The target is a bacterial redox-regulated Hsp33-like chaperonin, or possibly one domain of it.

Target sequence: MGEGNVQILNSTSAQFECNCSHEKFLNAIKGLGEAEIHSMIKEDHGAEAVCHFCGNKYQYSESELEDLLETMK

Starting antibody Fv, numbered sequentially along each chain: VH: EVQLVESGGGLVQPGGSLRLSCAASGFTVRNRVVSWVRQAPGKGLEWVSVIDSGGNTYYADSVKGRFTISRHNSKNTLYLQMNSLRAEDTAVYYCARLGLSNTVWGQGTTVTVSS VL: DIVMTQSPSFLSASVGDRVTITCRASQGISDNLAWYQQKPGKAPKLLIYAVEFLASGVPSRFSGSGSGTEFTLTISSLQPEDFATYYCQQQDKYGRLTFGQGTKLEIK

Folding the sequences together gives this model.
Amino acid sequence: MGEGNVQILNSTSAQFECNCSHEKFLNAIKGLGEAEIHSMIKEDHGAEAVCHFCGNKYQYSESELEDLLETMK
Amino acid sequence: EVQLVESGGGLVQPGGSLRLSCAASGFTVRNRVVSWVRQAPGKGLEWVSVIDSGGNTYYADSVKGRFTISRHNSKNTLYLQMNSLRAEDTAVYYCARLGLSNTVWGQGTTVTVSS
Amino acid sequence: DIVMTQSPSFLSASVGDRVTITCRASQGISDNLAWYQQKPGKAPKLLIYAVEFLASGVPSRFSGSGSGTEFTLTISSLQPEDFATYYCQQQDKYGRLTFGQGTKLEIK
């Protein structure tokens, strides 16, 4: 049970809520630590995950990963 | 294609030494966080050591002071120097690049420490 | 140091069953939590990364969830090829790994 995981069911919005989250991917990246994030910038030129349930892509550019590193001091 | 291939396993007596190699292709070892993980016969996975892209090294308590992880950049190869080997070091040794979706394991090399 | 404890350690189930394996961390961990499947004589195979994201080529019957100290792997409809040992794994910011002790899943 993760924070921000909300199942939204309503009659006025035909939306399928994806239970994957940007937060999960971001927290996983942070959890790898600075050395691996530097590697992702240098070798992968970013990071991407695709949610199996809804097909949404969660992407971070090199500059977004550099910004992330700055928040992790 | 990304690959990791371990070699250098074998039979060694207690107190002996052995050096394992892990040849990488499809990526540069120096630029990644790369680990050794072992599995004793019939047992679970046990982390052994890691080297990061900055050259920092870390070891499990069970091997600290006896094992040394290193790499050779021009050969794109990771090493594990194992000294003062004990029976409990008997295992299949894997090298691995772990992380997110881009995880890669080698097929393993077997080390047997026995009289 | 963090200890990852899986439950159950051993599970027997029938083809078609829904199976849930849990992994508990001794303290809060990041969402860098993975699940692996391992068959005898083979290297571990990544199933789930970052708690809930399915690795490429992994069947859709596998799913993951959790946060903090408690994480689950679910197989929605067990298939004969799913008998294996399953491991959870966390990675800390220094690249150090912790594995759960494993869950051996047998198919009746």
């Amino acid at each position: 049970m993760g924070e921000g995981n909300v199942q939204i069911l309503n009659s006025t919005s035909a939306q399928f809520e994806c239970n994957c989250s940007h937060e999960k991917f971001l927290n996983a990246i942070k959890g790898l630590g600075e050395a691996e994030i530097h590697s992702m910038i240098k070798e992968d030129h970013g990071a991407e995950a695709v949610c199996h349930f809804c097909g949404n892509k969660y992407q971070y550019s090199e500059s977004e990963l550099e910004d992330l590193l700055e928040t992790m001091k | 294609e990304v690959q990791l291939v371990e070699s250098g396993g074998g039979l060694v007596q207690p107190g002996g030494s052995l050096r394992l190699s892990c040849a990488a292709s499809g990526f540069t070892v120096r630029n990644r966080v790369v680990s050794w993980v072992r599995q004793a016969p019939g047992k679970g996975l046990e982390w052994v050591s890691v080297i990061d892209s900055g050259g920092n090294t870390y070891y499990a308590d069970s091997v600290k002071g006896r094992f040394t992880i290193s790499r050779h950049n021009s050969k794109n190869t990771l090493y594990l120097q194992m000294n003062s080997l004990r029976a409990e070091d008997t295992a299949v040794y894997y090298c691995a690049r772990l992380g997110l979706s881009n995880t890669v394991w080698g097929q393993g090399t077997t080390v047997t420490v026995s009289s | 140091d963090i200890v990852m404890t899986q439950s159950p350690s051993f599970l027997s189930a029938s083809v078609g069953d829904r199976v849930t394996i849990t992994c508990r961390a001794s303290q809060g961990i990041s969402d860098n939590l993975a699940w692996y499947q391992q068959k005898p004589g083979k290297a571990p195979k990544l199933l789930i990364y970052a708690v809930e994201f399915l690795a490429s080529g992994v069947p859709s019957r596998f799913s993951g969830s959790g946060s903090g100290t408690e994480f689950t792997l679910t197989i929605s409809s067990l298939q004969p090829e799913d008998f294996a040992t399953y491991y959870c794994q966390q990675q800390d910011k220094y690249g150090r790994l912790t594995f759960g002790q494993g869950t051996k899943l047998e198919i009746k």

All structures and binding effects described here were predicted by a model, and none is an experimental finding.

## Step 1: light D31Q, F53M, L54N

Light D31Q, F53M and L54N together were predicted to destabilize the complex severely. In CDR-L1, D31 had formed a salt bridge with target K24 and a hydrogen bond to N27. In CDR-L2, F53 had rested against target C20, F25, A49 and Y58, and L54 against H52. The variant could not be placed reliably, perhaps because it gave up a charge pair and a broad aromatic contact at once.

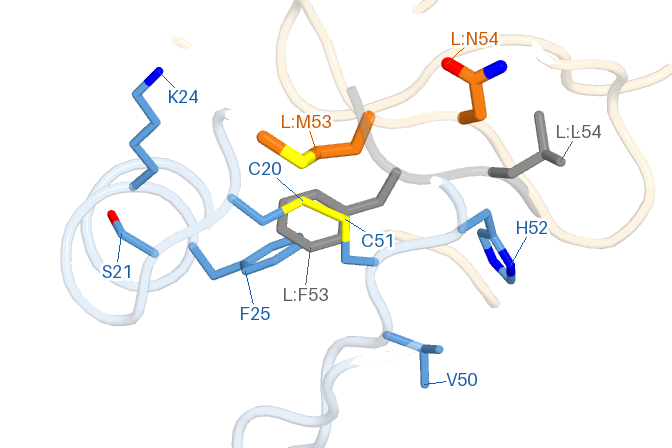
Light F53M and L54N near target C20, F25 and H52, with old side chains gray, new ones orange and target residues blue. In every panel, a dashed line is a polar contact in that particular model; the text goes by what most predictions agree on, which may be fewer bonds.

## Step 2: light N32I, K93F

With light N32I and K93F, predicted binding was sharply reduced. N32 had touched target L32, while K93 in CDR-L3 had made a backbone-to-backbone hydrogen bond with target G31. Such a bond does not require lysine, though a bulky ring could disturb the loop that presents it. No dependable pose emerged to show which mutation was responsible.

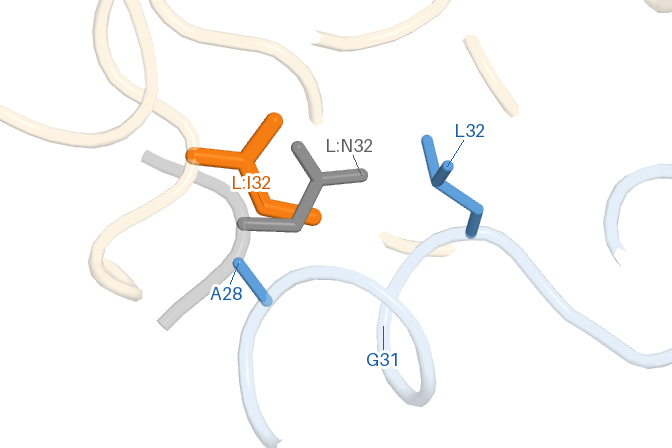
Light N32I beside target A28, G31 and L32.

## Step 3: light D31Y, N32T, F53H

Light D31Y, N32T and F53H came out far behind the starting design in the prediction, with no settled binding position. Tyrosine removed the charge that had paired with target K24, threonine changed the contact with target L32, and histidine put a smaller, more polar ring by target C20 and F25. That largely nonpolar patch may suit phenylalanine better.

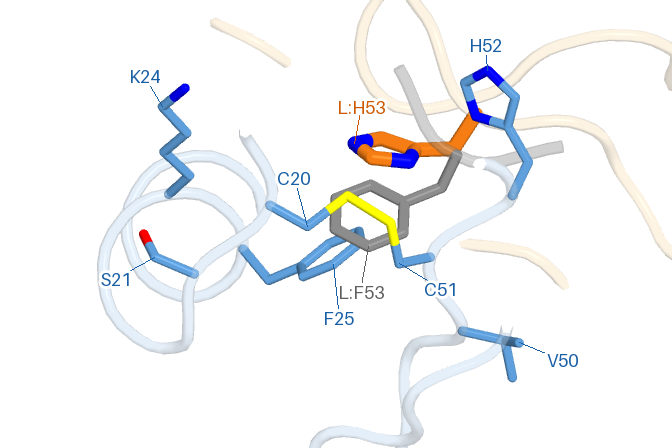
Light F53H near target C20, K24 and F25.

## Step 4: heavy G99D, light V51L

Predicted binding fell steeply with heavy G99D and light V51L. G99 in CDR-H3 had only grazed target L32, and light V51 had lain against target K24. Aspartate could crowd the loop and bring negative charge near target E36 and D44, but the model gave no trustworthy arrangement in which to check this.

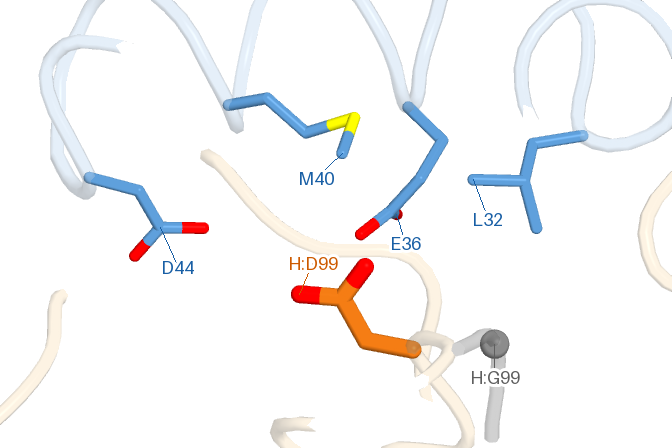
Heavy G99D near target L32, E36, M40 and D44.

## Step 5: heavy N56S, light N32V

Heavy N56S with light N32V was predicted to stabilize the complex, and this variant became the current lead. Heavy position 56 made no consistent target contact as either residue. Light V32 kept the contact with target L32 and added A28 and G31, a helical surface suited to a compact nonpolar side chain. That plausibly outweighed the loss of hydrogen bonds from heavy N31 to target K42 and from light K93 to target G31, although valine was not tested alone.

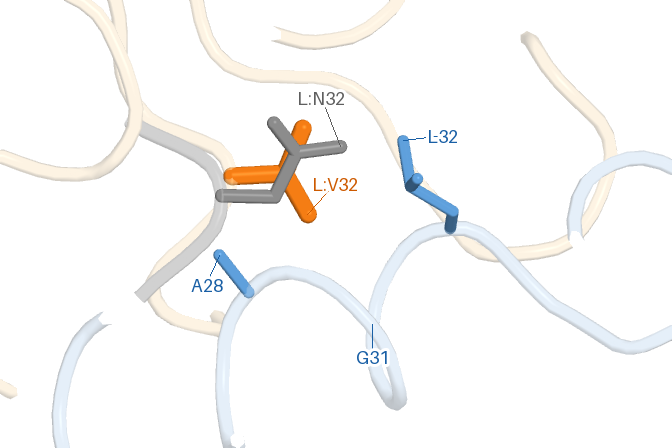
Light N32V beside target A28, G31 and L32.

## Step 6: heavy N31Y, light D31Y

Heavy N31Y and light D31Y came out behind the current lead in the prediction. The heavy tyrosine, in CDR-H1, kept the backbone hydrogen bond to target S39 but lost the bond to E43. The light tyrosine still covered target K24, N27 and A28, without aspartate's salt bridge or hydrogen bond. Light E52 now paired with K24, while light V51 lost touch with K24 and light F53 with target C20. Ring contacts apparently did not make up for these losses.

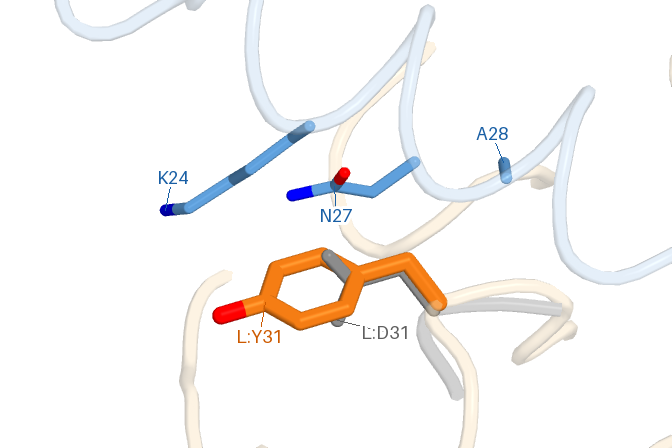
Light D31Y beside target K24, N27 and A28.

## Step 7: heavy G99E, light D92I

The combination of heavy G99E and light D92I greatly reduced predicted binding and left the docking uncertain. Both original residues had brushed target L32, and light D92 had also brushed G31. As in step 4, an acid at heavy 99 may have been unwelcome near target E36, though the change in CDR-L3 could also have mattered.

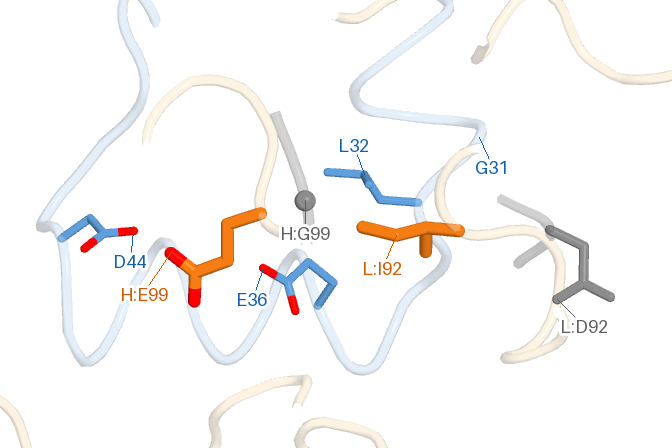
Heavy G99E and light D92I, overlaid on the earlier design's pose, near target G31, L32, E36 and D44.

## Step 8: heavy V33N, N102L

A large predicted destabilization followed heavy V33N and N102L. V33 had sat against target E36, and N102 had been marginally in contact with target D44. Asparagine removed a compact nonpolar surface, while leucine removed a possible hydrogen-bond donor near an acid. Either could have been costly, and the variant's own contacts could not be resolved.

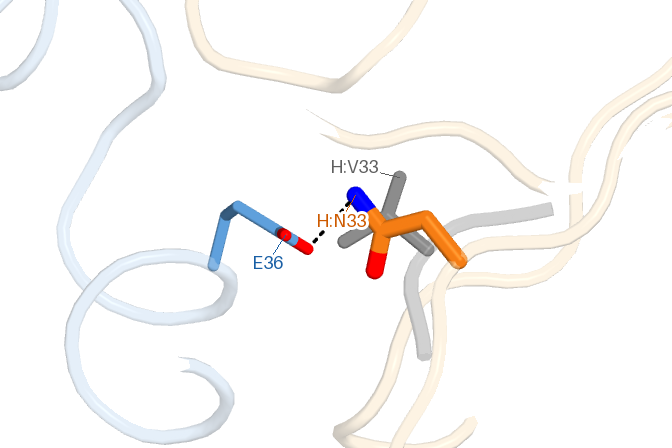
Heavy V33N beside target E36.

## Step 9: heavy T28L, R32L, T103I

Predicted binding improved with heavy T28L, R32L and T103I, and all three were carried into the current lead. Position 28, previously without a stable contact, now hydrogen-bonded through its backbone to target E43. R32L gave up a salt bridge with target D44 and left only light contact with S39 and E43, while position 103 still made no regular contact.

Heavy F27 also reached target E43, heavy V33 reached A35, and heavy R97 bonded to S39. The benefit may have come from the loops settling differently against the target helix, more than from the new side chains touching it.

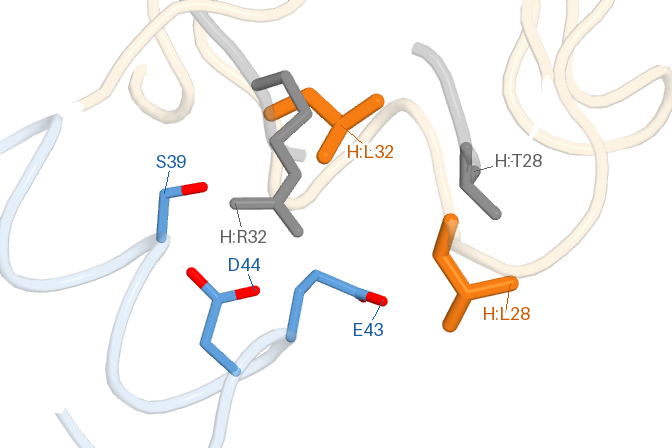
Heavy R32L and T28L near target S39, E43 and D44.

## Step 10: heavy L28I, N31Y

Heavy L28I and N31Y were predicted to destabilize the complex. I28 preserved the backbone bond to target E43, and Y31 preserved the backbone bond to S39 and the contacts with K42 and E43. Asparagine's hydrogen bond to E43 disappeared, as it had in step 6. The repeat suggested that a small amide fits this charged site better than a ring, though isoleucine may have contributed.

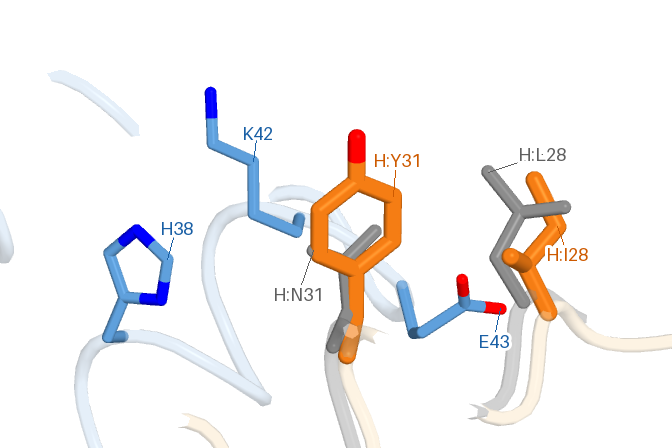
Heavy N31Y and L28I near target H38, K42 and E43.

## Step 11: heavy F27R, G99N, light Y49V

Heavy F27R and G99N with light Y49V fell far behind in the prediction and gave no credible pose. The mutations removed the heavy F27 ring from target E43 and the light framework Y49 ring from target A49. They also added a side chain at heavy 99, which had skimmed target L32 and E36. Asparagine is neutral, so any problem shared by the replacements for G99 would more likely be space or backbone shape than charge alone.

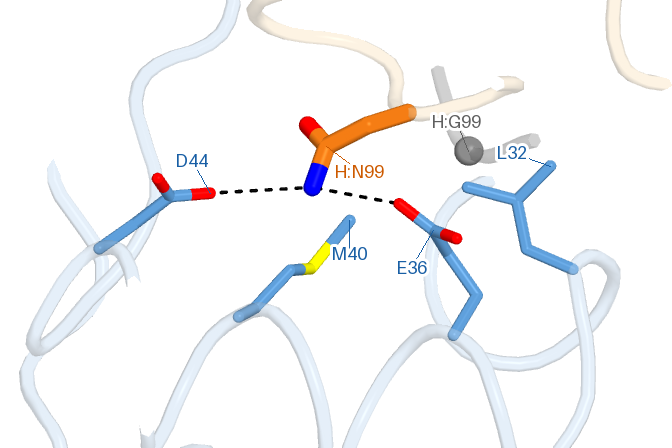
Heavy G99N near target L32, E36, M40 and D44.

## Step 12: light Y49W, V51Q

Light Y49W and V51Q strongly reduced predicted binding. Tryptophan enlarged the ring that had met target A49, and glutamine replaced the short valine next to target K24. Both positions may have little tolerance for a change in shape, consistent with steps 4 and 11, but the placement was too uncertain to confirm a clash.

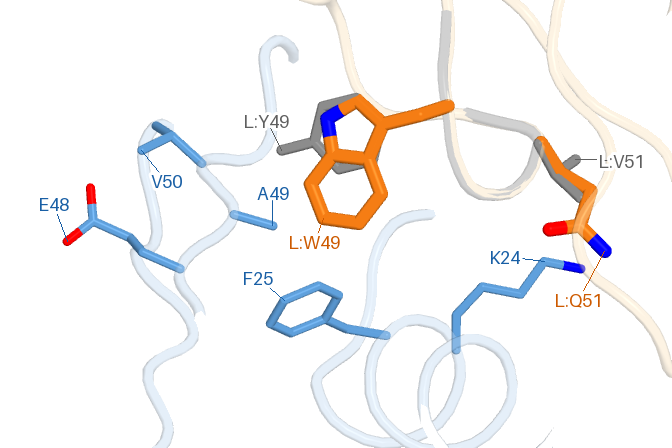
Light Y49W and V51Q, overlaid on the earlier design's pose, near target K24, F25 and A49.

## Step 13: heavy N31L, light V32N, E52D

For heavy N31L with light V32N and E52D, the prediction was a much less stable complex. Leucine could not supply asparagine's side-chain hydrogen bond to target E43. V32N restored a polar residue against target A28, G31 and L32, and E52D shortened a side chain that had reached target C20 and K24. Without a well-defined pose, these possible costs could not be separated.

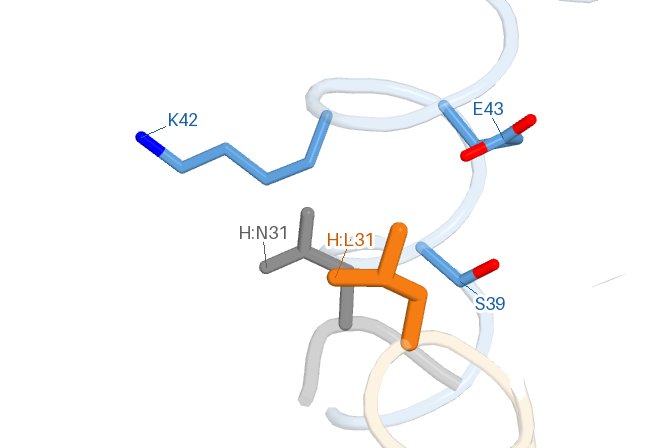
Heavy N31L beside target S39, K42 and E43.

## Step 14: heavy L32F, light D31E

Heavy L32F and light D31E finished well behind the current lead in the prediction, by a large margin. Light E31 touched target N27 and A28 but lost the K24 salt bridge, suggesting that length mattered as well as charge. Heavy F32 leaned on target E43, while heavy F27 and L28 lost their contacts with it and heavy R97 lost its bond to S39. A new contact between heavy L100 and target M40 did not appear to compensate.

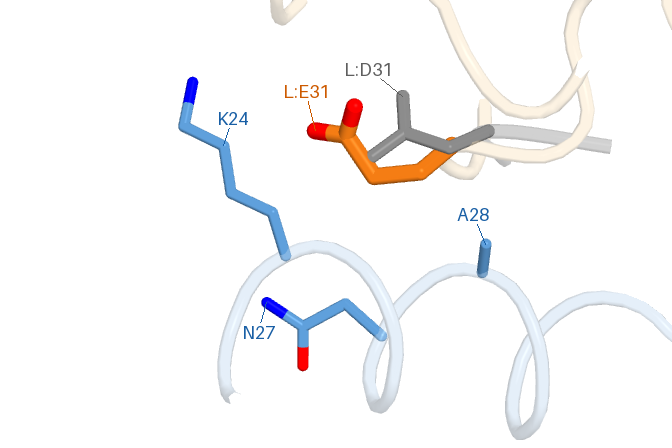
Light D31E beside target K24, N27 and A28.

## Step 15: heavy R97M, S101Q

Predicted binding was greatly reduced by heavy R97M and S101Q. R97 had hydrogen-bonded to target S39 and formed a salt bridge with D44, whereas uncharged methionine held no steady contact. Q101 reached target A49, where serine had only grazed E48, and light E52 gained a salt bridge with target K24. However, the pose shifted, separating heavy F27 and L28 from target E43 and heavy N31 from K42. Arginine had probably helped anchor this side of the interface.

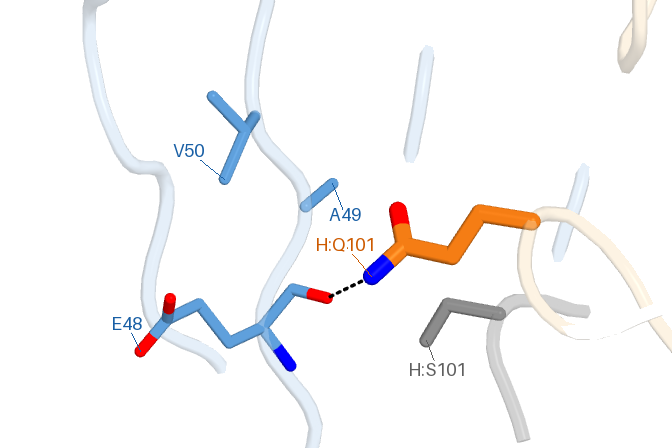
Heavy S101Q near target E48, A49 and V50.

## Step 16: light L54H, D92Y

Light L54H and D92Y were predicted to destabilize the complex markedly. Light H54 retained contact with target H52, and Y92 settled against target G31, which aspartate had only brushed. These local contacts did not explain the drop. As in step 14, heavy L100 gained target M40 while heavy F27, L28 and R97 lost interactions with target E43 and S39, so the effect may have spread across the interface.

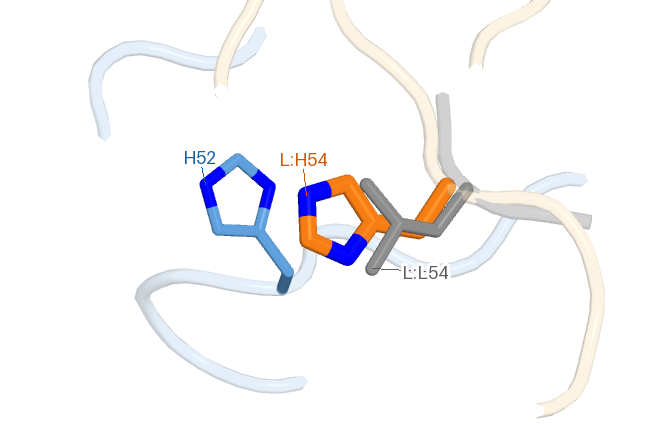
Light L54H beside target H52.

## Step 17: heavy L98G, light E52L

Heavy L98G and light E52L came out ahead in the prediction, and both were kept. Light L52 held the contacts with target C20 and K24 and added N19, suggesting that a nonpolar side chain could serve here without a charge. Heavy position 98 only grazed target E36 before and after, but heavy R97 gained a bond to the backbone of target S39 and heavy L100 reached M40. Glycine may have let CDR-H3 fit more closely, although neither mutation was isolated.

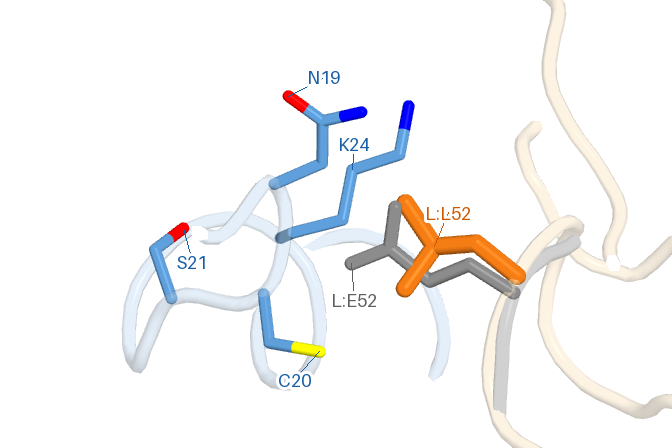
Light E52L near target N19, C20, S21 and K24.

## Final design and target preferences

The step 17 design was the best overall, with a confidently modelled interface and far better predicted binding than the start. It carried heavy T28L, R32L, N56S, L98G and T103I, plus light N32V and E52L.

Final sequence: VH: EVQLVESGGGLVQPGGSLRLSCAASGFLVRNLVVSWVRQAPGKGLEWVSVIDSGGSTYYADSVKGRFTISRHNSKNTLYLQMNSLRAEDTAVYYCARGGLSNIVWGQGTTVTVSS VL: DIVMTQSPSFLSASVGDRVTITCRASQGISDVLAWYQQKPGKAPKLLIYAVLFLASGVPSRFSGSGSGTEFTLTISSLQPEDFATYYCQQQDKYGRLTFGQGTKLEIK

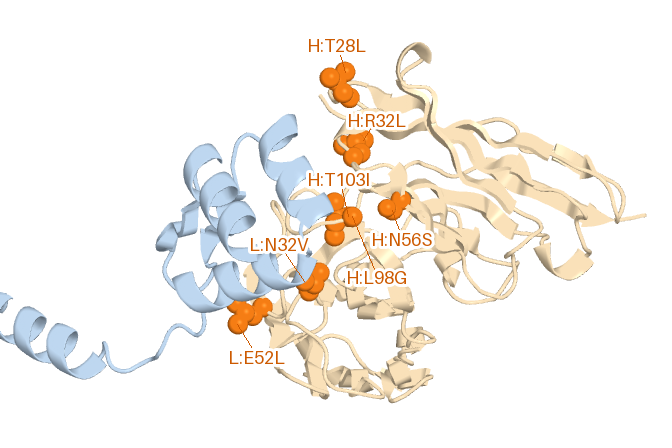
The final complex, with the target pale blue, the binder pale orange and side chains that differ from the start as orange spheres.

The predictions favored nonpolar coverage of the target's hydrophobic surface. Heavy L100 lay against target F25, A28, I29, L32 and M40, and light F53 against C20, F25, A49 and Y58. Around them, the favored residues were valine at light 32 and heavy 33, leucine at light 52 and 54, and tyrosine at light 49.

On the polar patches, the predictions favored well-placed partners: the short acid light D31 for target K24, the positive heavy R97 for S39 and D44, and the amides heavy N31, heavy N102 and light Q91 for E43, D44 and E36, respectively. Backbone bonds from heavy L28 to target E43 and from heavy G99 to target E36 added to this network.

The predictions argued against adding a side chain at heavy 99, replacing light D31, heavy N31 or heavy R97, enlarging light V51, or disturbing the heavy loops around target S39 and E43. Because every step combined mutations, each single-position preference remains an inference.